How does a protein grip a surface where greasy side chains lie among charged ones? It has to cover the nonpolar patches without stripping water from charges that are then left unpaired. A nanobody (VHH) faces that problem on this target, a VRR-NUC domain-containing protein from Mycobacteriales.

The target sequence, possibly one domain of the protein: MSTRPTAPRESAVERHLVQRCAEIGVLCLKFTSPGHVGVPDRVLMGHDANGDSVTLFVEVKRPGEVPRPNQVATIQKMRDHGQHAVVADSKSQVDVLLDDYFTRPAVPITERDPHDAPLPGRAGHIVTSLY

The starting nanobody: EVQLVESGGGLVQPGGSLTLSCAASGSVSDILFMAWYRQAPGKKRELVAGIHPNGATDYMDSVKGRFTISRDNAKNSVYLQMNSLRAEDTAVYYCTALVTDPRTMKANPYWGQGTLVTVSS

The predicted pose of the binder on its target:
Amino acid sequence: MSTRPTAPRESAVERHLVQRCAEIGVLCLKFTSPGHVGVPDRVLMGHDANGDSVTLFVEVKRPGEVPRPNQVATIQKMRDHGQHAVVADSKSQVDVLLDDYFTRPAVPITERDPHDAPLPGRAGHIVTSLY
Amino acid sequence: EVQLVESGGGLVQPGGSLTLSCAASGSVSDILFMAWYRQAPGKKRELVAGIHPNGATDYMDSVKGRFTISRDNAKNSVYLQMNSLRAEDTAVYYCTALVTDPRTMKANPYWGQGTLVTVSS
Repeated sequence: MSTRPTAPRESAVERHLVQRCAEIGVLCLKFTSPGHVGVPDRVLMGHDANGDSVTLFVEVKRPGEVPRPNQVATIQKMRDHGQHAVVADSKSQVDVLLDDYFTRPAVPITERDPHDAPLPGRAGHIVTSLY
Repeated sequence: EVQLVESGGGLVQPGGSLTLSCAASGSVSDILFMAWYRQAPGKKRELVAGIHPNGATDYMDSVKGRFTISRDNAKNSVYLQMNSLRAEDTAVYYCTALVTDPRTMKANPYWGQGTLVTVSS
């Protein structure tokens, strides 16, 4: 059995997910299922705007990377059983998922990307109507 | 590619009602969370109401009991019935849909262009 010789760096997308979850009070845990291939990397637990419990499974990929066929099949099975399960490969996808599924605190103005930065990974949800 | 088209906005007096509609078209596959967001001038955009594919809903506190979100999965459409409207409900309302790519299960967000709701006495 081969594992990486050192702890691999989390992708920029996965680090963003973990950081944003911490900022908004969403529990972000690694998810494993021994004996069942293709489960998502992360399980997110928190509350929606109603205060109801929400669980969201996220397979995190590097930008442009595609999931393996067994990951797609497992995610579909999870969704067929009523679970929220998706793939995200960008920081903006992560931000939308968190905004849609979980309650969030107000974001300080100094953390807002004014669209003049070329770098991804800020809280740069694509709201073009913020004049 | 997916396109969302909102309709139903307009001018209404306090206490009045409006129904917002939004239809998704184009290369539409499985649609997950659908929602209405709103943004008033000088304020941050906020989730008004959202609805999951299984019909589970959530609402911001200030609209509970006045607004009702619903969806028609066969028509790829979401609706917002707004009753007992107040001046503070004045905003541009945006339809959103989180749509999966059926090959990869990647969740891609789509936004409408917005429809203005004005509640004025």

Nothing here is measured in a laboratory: structures and effects on binding alike are computed predictions. Numbering runs sequentially along each chain, without an antibody scheme. All mutations are in the binder, and each design is built from and compared with the running best, initially the starting nanobody.

If we make H to V at position 52 and K to R at position 106, do we lose affinity?

Yes, predicted affinity falls sharply. In the starting binder, H52 of CDR2 rests against target H84 and Y101. K106 of CDR3 lies along target V87, pairs with D89 and hydrogen-bonds to the E65 backbone. The variant cannot be placed reliably, so its contacts offer no explanation.

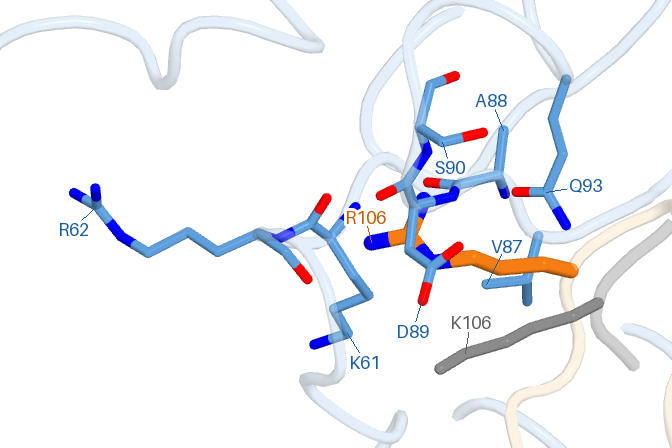
K to R at position 106, overlaid on the earlier pose near target V87 and D89, with the old side chain gray, the new one orange and target residues blue. Here and below, any dashes link polar atoms that lie close in one sampled model; the description keeps to bonds found in a majority of the models.

What is the expected affinity change for T to L at position 100 with R to Q at position 103?

An increase, and both CDR3 mutations are carried forward. Binder T100 only grazes target R79, whereas the longer leucine packs against it. Position 103 hardly reaches target V72 with either side chain. The added packing is a plausible cause, though neither mutation is tested alone.

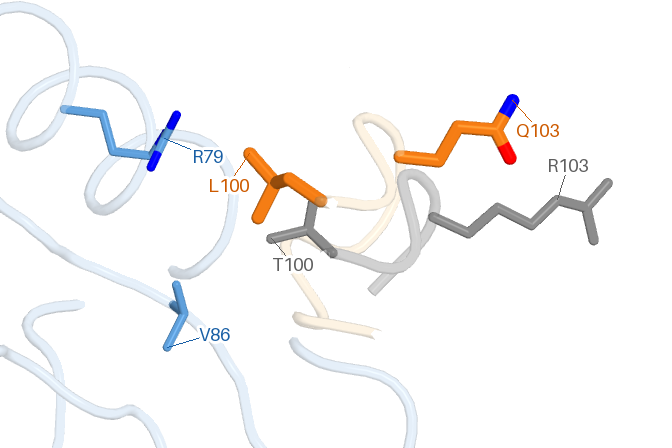
T to L at position 100 and R to Q at position 103, with target R79 and V86.

Evaluate D to T at position 58 with A to P at position 107: better binder, worse binder, or equivalent?

About equivalent in the prediction, so the running best stands. Threonine removes a CDR2 negative charge close to target D48. Proline in CDR3, having no amide hydrogen, loses the backbone hydrogen bond with target V87 and leans on Q93 and L97 in a shifted pose. Gains and losses may cancel.

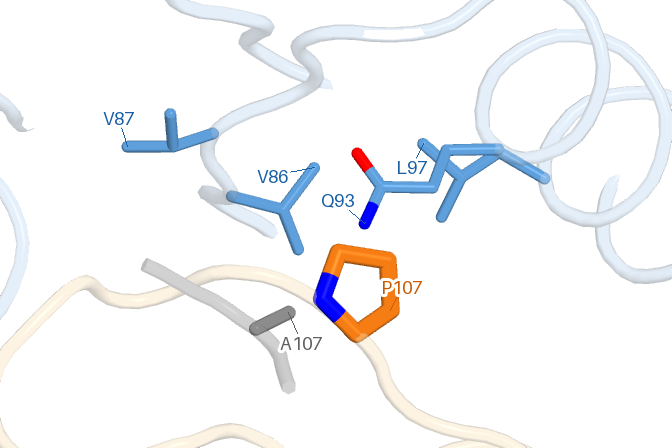
A to P at position 107, with target V86, V87, Q93 and L97.

Does making H to R at position 52 and P to R at position 102 cost affinity?

No, we gain predicted affinity, and this becomes the running best. Position 52 trades packing on target Y101 for a salt bridge with D48. The gain may come from that pairing, since the CDR3 change looks less helpful: binder R102 sits near the positive target R79, which also loses its salt bridge to binder D30.

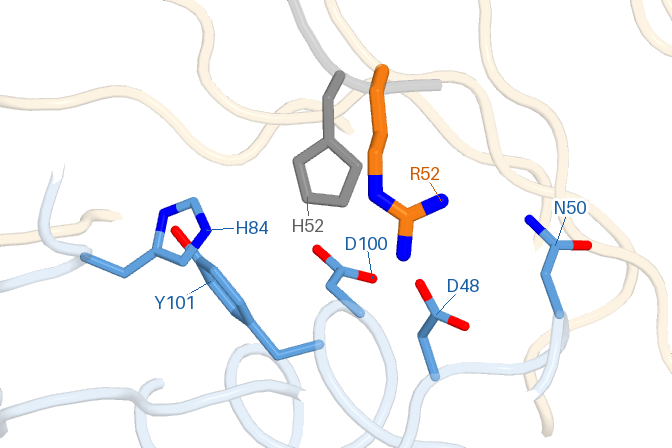
H to R at position 52, with target D48, D100 and Y101.

What should happen to affinity with Q to T at position 103 and K to I at position 106?

A decrease is predicted. Position 103 remains at the fringe of target V72. Isoleucine at 106 still touches target V87 but has no amine for D89 or the E65 backbone, which probably explains the loss.

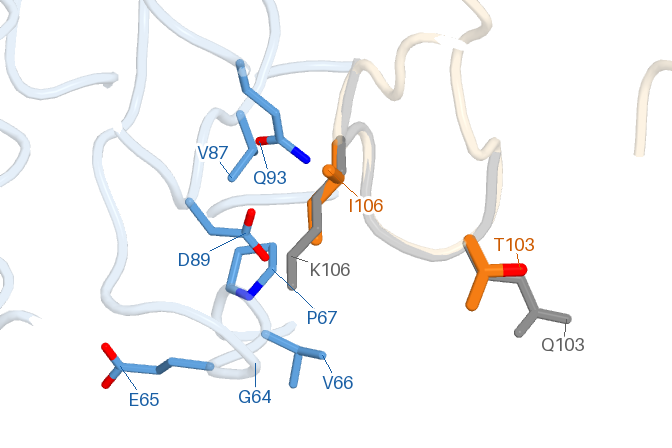
Q to T at position 103 and K to I at position 106, with target E65, V87 and D89.

Is the design with F to W at position 33 and D to T at position 58 better, worse or equivalent?

It is a better binder by prediction, and both mutations join the running best. In CDR1, F33 contacts target D100 and Y101, while the larger tryptophan spans V96, D99 and D100. Binder R52 now pairs with target D100, and binder L98 settles on target V96 and L97. Binder T58 scarcely meets target A49, so a closer fit around the tryptophan seems the likelier contributor.

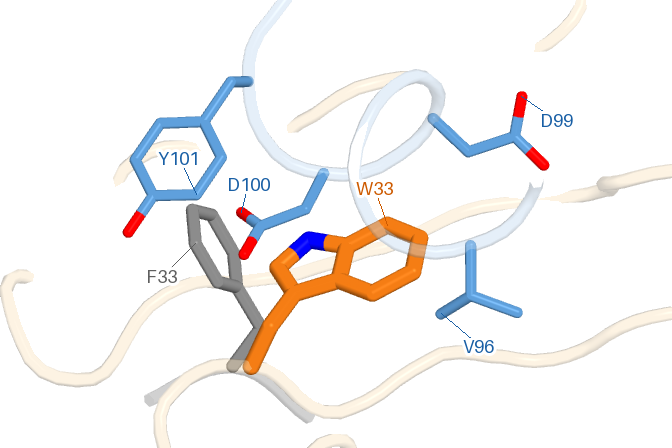
F to W at position 33, with target V96, D99, D100 and Y101.

If we make W to R at position 33 and K to R at position 106, do we lose affinity?

Yes, modelled affinity drops steeply. Binder R33 gains a salt bridge with target D100 but no longer covers V96 and D99. Binder R106 keeps the bridge to target D89 but misses the E65 backbone. Matching charges apparently cannot make up for a poorer fit.

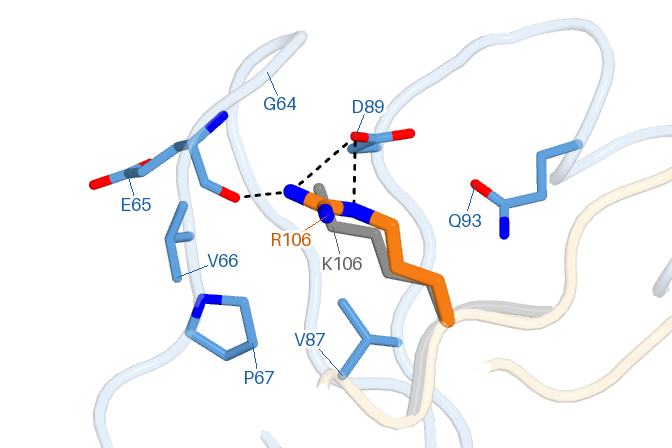
K to R at position 106, with target E65, V87 and D89.

What change is expected from Q to T at position 103 and K to I at position 106, now that the binder carries W33 and T58?

Again a decrease in predicted affinity. Binder T103 stays marginal, and I106 reaches target P67 as well as V87. That nonpolar contact seems too little to replace lysine's bonds to target D89 and E65.

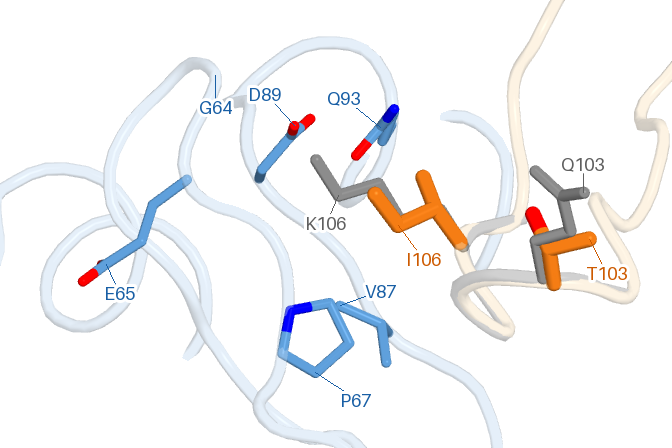
Q to T at position 103 and K to I at position 106, with target E65, P67, V87 and D89.

Evaluate A to I at position 56 with P to M at position 109: better, worse or equivalent?

A worse binder, as computed. In CDR2, I56 merely brushes target D48 and N50. In CDR3, methionine keeps proline's contact with target V96 but exchanges Q93 for S92. Binder N108 loses its hydrogen bond to target Q93 and binder W111 leaves target V96, suggesting that the rigid proline positions its neighbours.

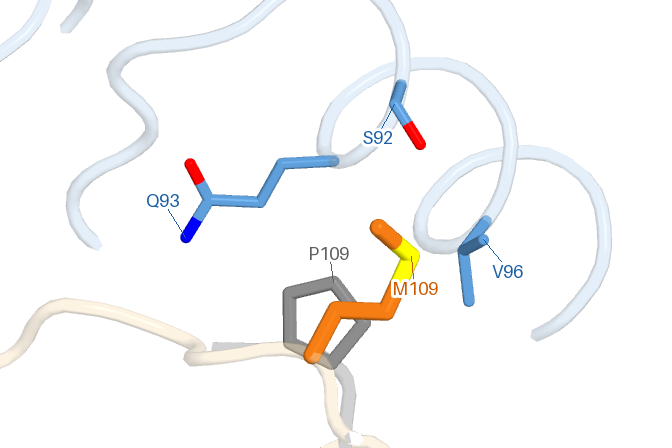
P to M at position 109, with target S92, Q93 and V96.

Do we give up affinity by making W to Y at position 33 and R to N at position 52?

Yes, a great deal, by prediction. Tyrosine retains only target D100 from tryptophan's footprint, and the short, neutral asparagine loses the salt bridge to it. The pose shifts and binder L98 leaves target V96 and L97, so these neighbouring contacts may depend on one another.

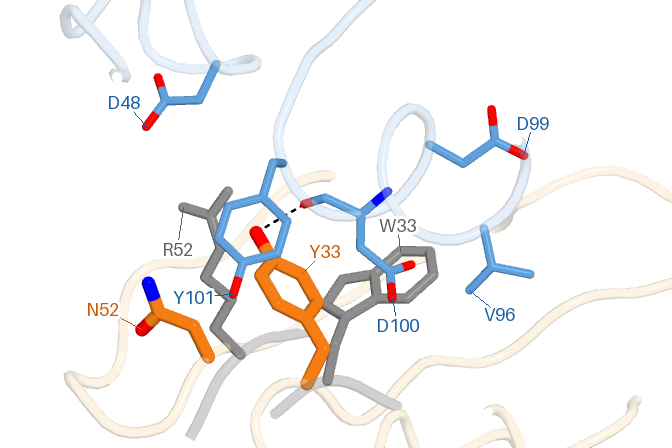
W to Y at position 33 and R to N at position 52, with target V96, D99 and D100.

What is the expected affinity change for K to A at position 106 with P to N at position 109?

A large decrease. The mutations remove the amine that binds target D89 and E65, and the ring that rests on target Q93 and V96. No dependable pose emerges, so their shares of the loss are unknown.

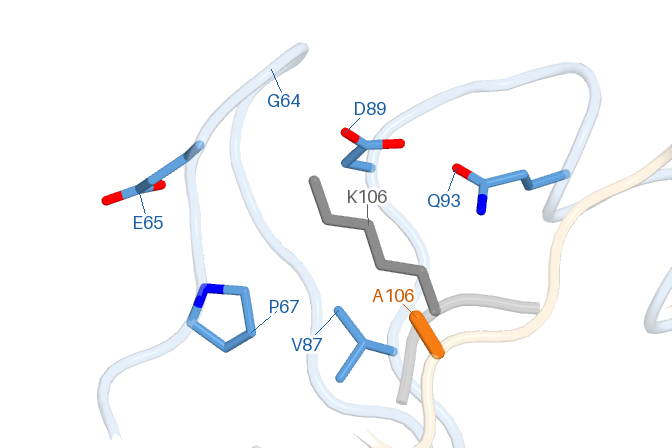
K to A at position 106, overlaid on the earlier pose near target E65, V87 and D89.

How does R to N at position 52 with L to Q at position 98 compare: better, worse or equivalent?

Predicted binding is far worse. Asparagine gives up the salt bridge with target D100. In CDR3, L98 covers target V96, L97 and D100, whereas polar glutamine keeps only V96. Binder W33 also loses packing as the pose shifts, which likely compounds the damage.

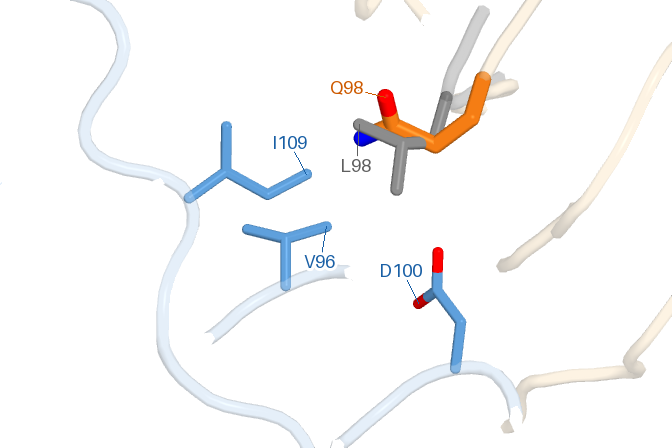
L to Q at position 98 near target V96 and D100, with the old binder overlaid on the new pose.

If we make W to L at position 33 and A to P at position 107, does affinity fall?

Yes, heavily in the prediction, and there is no trustworthy pose to inspect. Leucine lacks the broad ring that covers target V96, D99 and D100, and proline cannot donate a hydrogen bond to target V87. The earlier tolerance of this proline casts suspicion on leucine, although the surrounding sequence differs.

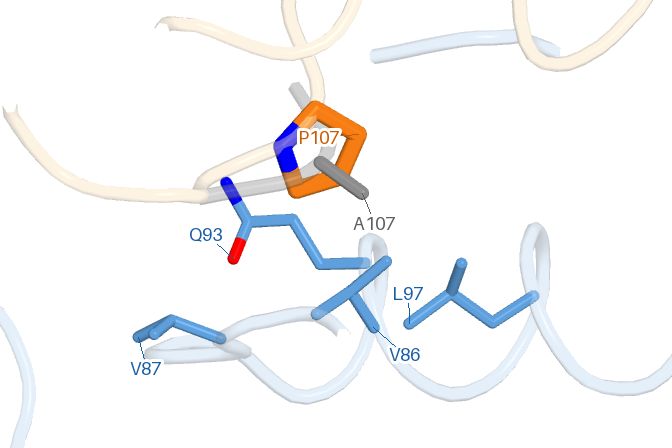
A to P at position 107, with target V86, V87, Q93 and L97.

What do we expect of affinity with L to K at position 32 and W to N at position 33?

A large predicted decrease. Binder L32 in CDR1 only skims the target, but lysine there brings a positive charge near target R79. Asparagine touches only target D100, and binder R52 and L98 lose contacts in a shifted pose. Repulsion and lost bulk may both contribute.

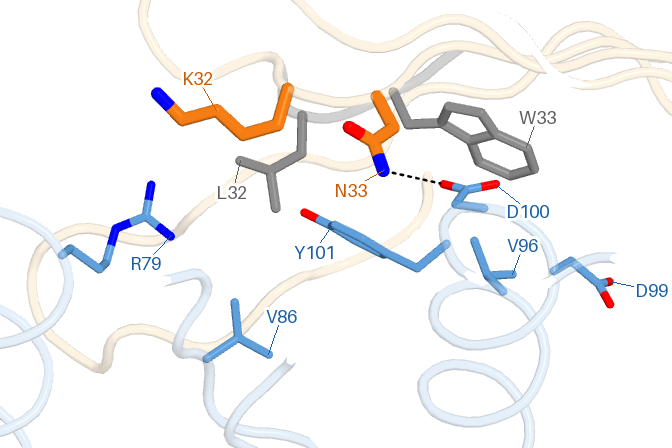
L to K at position 32 and W to N at position 33, with target R79, V96, D99 and D100.

Evaluate R to F at position 52 with A to Q at position 56: better, worse or equivalent?

A much worse binder, as modelled. Phenylalanine packs against target Y101 and glutamine hydrogen-bonds to target D48, but the salt bridge to D100 is gone. The pose moves, drawing binder W33 and Y37 off target D99. The new contacts appear to be worth less than the old.

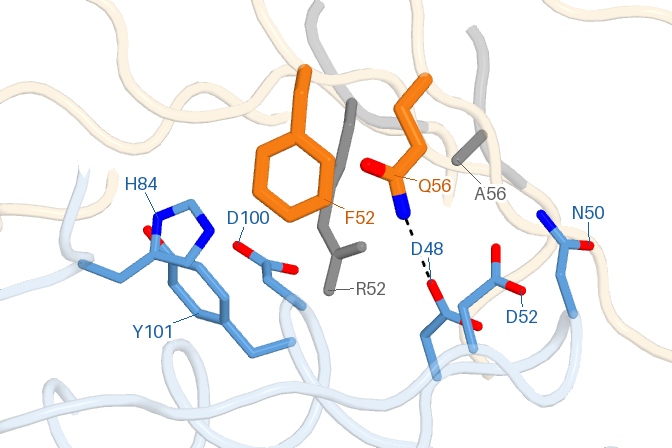
R to F at position 52 and A to Q at position 56, with target D48, D100 and Y101.

Is affinity lost with W to R at position 33 and M to I at position 105?

Yes, the computed loss is large. In CDR3, isoleucine keeps the backbone bond with target V87 and the contact with I75, exchanging Q76 for V72. Arginine again pairs with target D100 at the expense of V96 and D99, and the pose shifts. Both designs with R33 fare badly, which implicates it without clearing isoleucine.

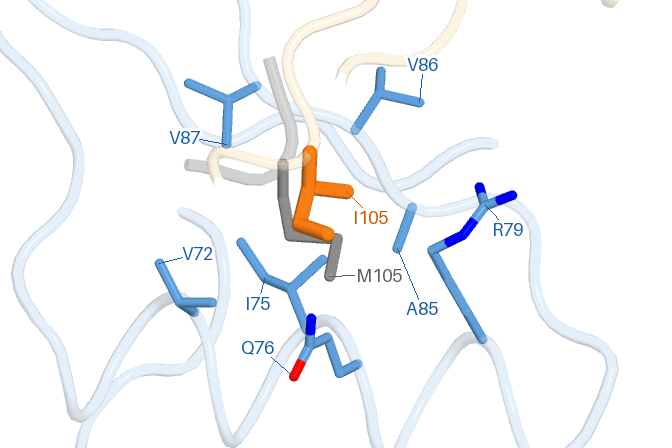
M to I at position 105, with target V72, I75, Q76 and V87.

What is the expected affinity change for R to S at position 52 with A to R at position 107?

A decrease, with the nanobody in a different pose. Serine hydrogen-bonds to target D99, replacing the bridge to D100. Binder A107 fits against target V86 and L97, whereas arginine reaches the backbone of target I24, H47 and F102. It may be too bulky for alanine's place.

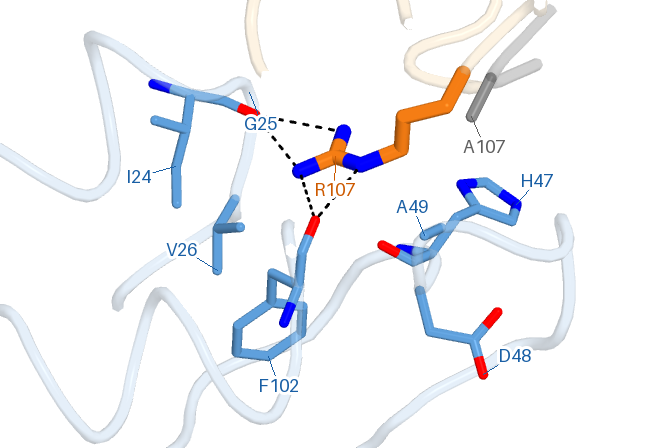
A to R at position 107 near target I24, H47 and F102, with the old binder overlaid on the new pose.

Does W to N at position 33 with L to D at position 98 give a better, worse or equivalent binder?

A far worse one, by prediction. Asparagine hydrogen-bonds to target D99 and D100 but leaves V96. Aspartate puts a negative charge beside target D100, which loses its partner, binder R52, as the pose shifts. Repulsion and reduced nonpolar cover probably outweigh the new bonds.

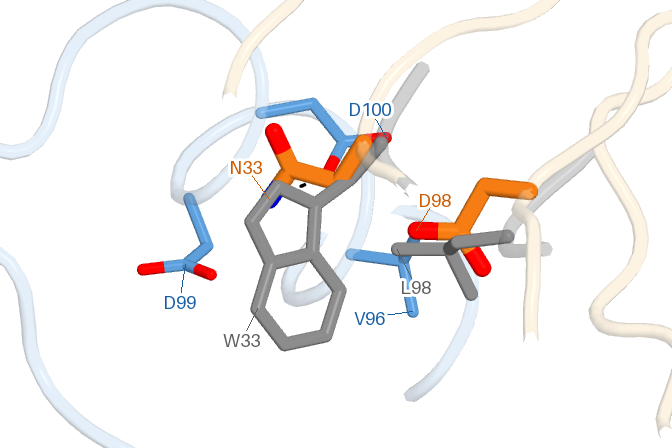
W to N at position 33 and L to D at position 98 near target V96, D99 and D100, with the old binder overlaid on the new pose.

Which design comes out best overall?

It is the one carrying W33, R52, T58, L100, R102 and Q103. It is predicted to bind far better than the start, and its interface is modelled with confidence.

Its sequence: EVQLVESGGGLVQPGGSLTLSCAASGSVSDILWMAWYRQAPGKKRELVAGIRPNGATTYMDSVKGRFTISRDNAKNSVYLQMNSLRAEDTAVYYCTALVLDRQTMKANPYWGQGTLVTVSS

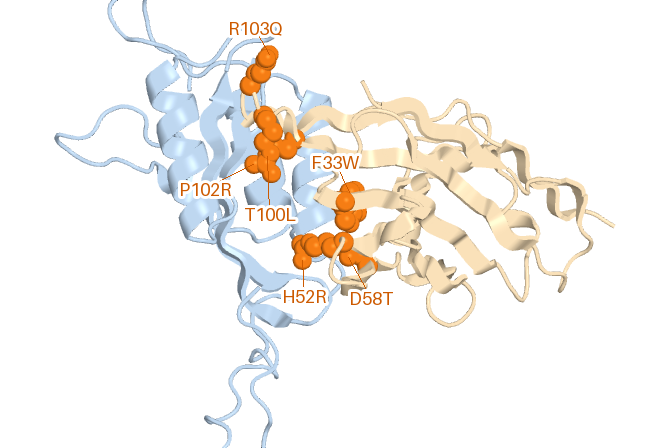
The whole final complex, with the target pale blue, the binder pale orange and side chains that differ from the start as orange spheres.

What does this target want from a binder?

Since the mutations come in pairs, preferences at single positions are inferences. Along the target helix bearing V96, L97, D99 and D100, the predictions favor broad packing beside a positive charge: tryptophan at binder position 33, leucine at 98 and arginine at 52. The binder's framework adds Y37 and L47 against target D99, and W111 against target V96.

In CDR3, they favor lysine at 106, which serves target V87, D89 and the E65 backbone at once. On either side, binder M105 and the small A107 make backbone hydrogen bonds with target V87. Proline at 109 suits the surface of target Q93 and V96, and leucine at 100 adds packing on target R79.

The predictions argue against smaller or charged side chains at binder position 33, polar ones at 98, giving up the positive charge at 52 or 106, and a long side chain at 107. Like charges near target D100 or R79 call for caution, although binder R102 shows that one can be tolerated. A new hydrogen bond or salt bridge seems a poor bargain here when it costs the packing along that helix.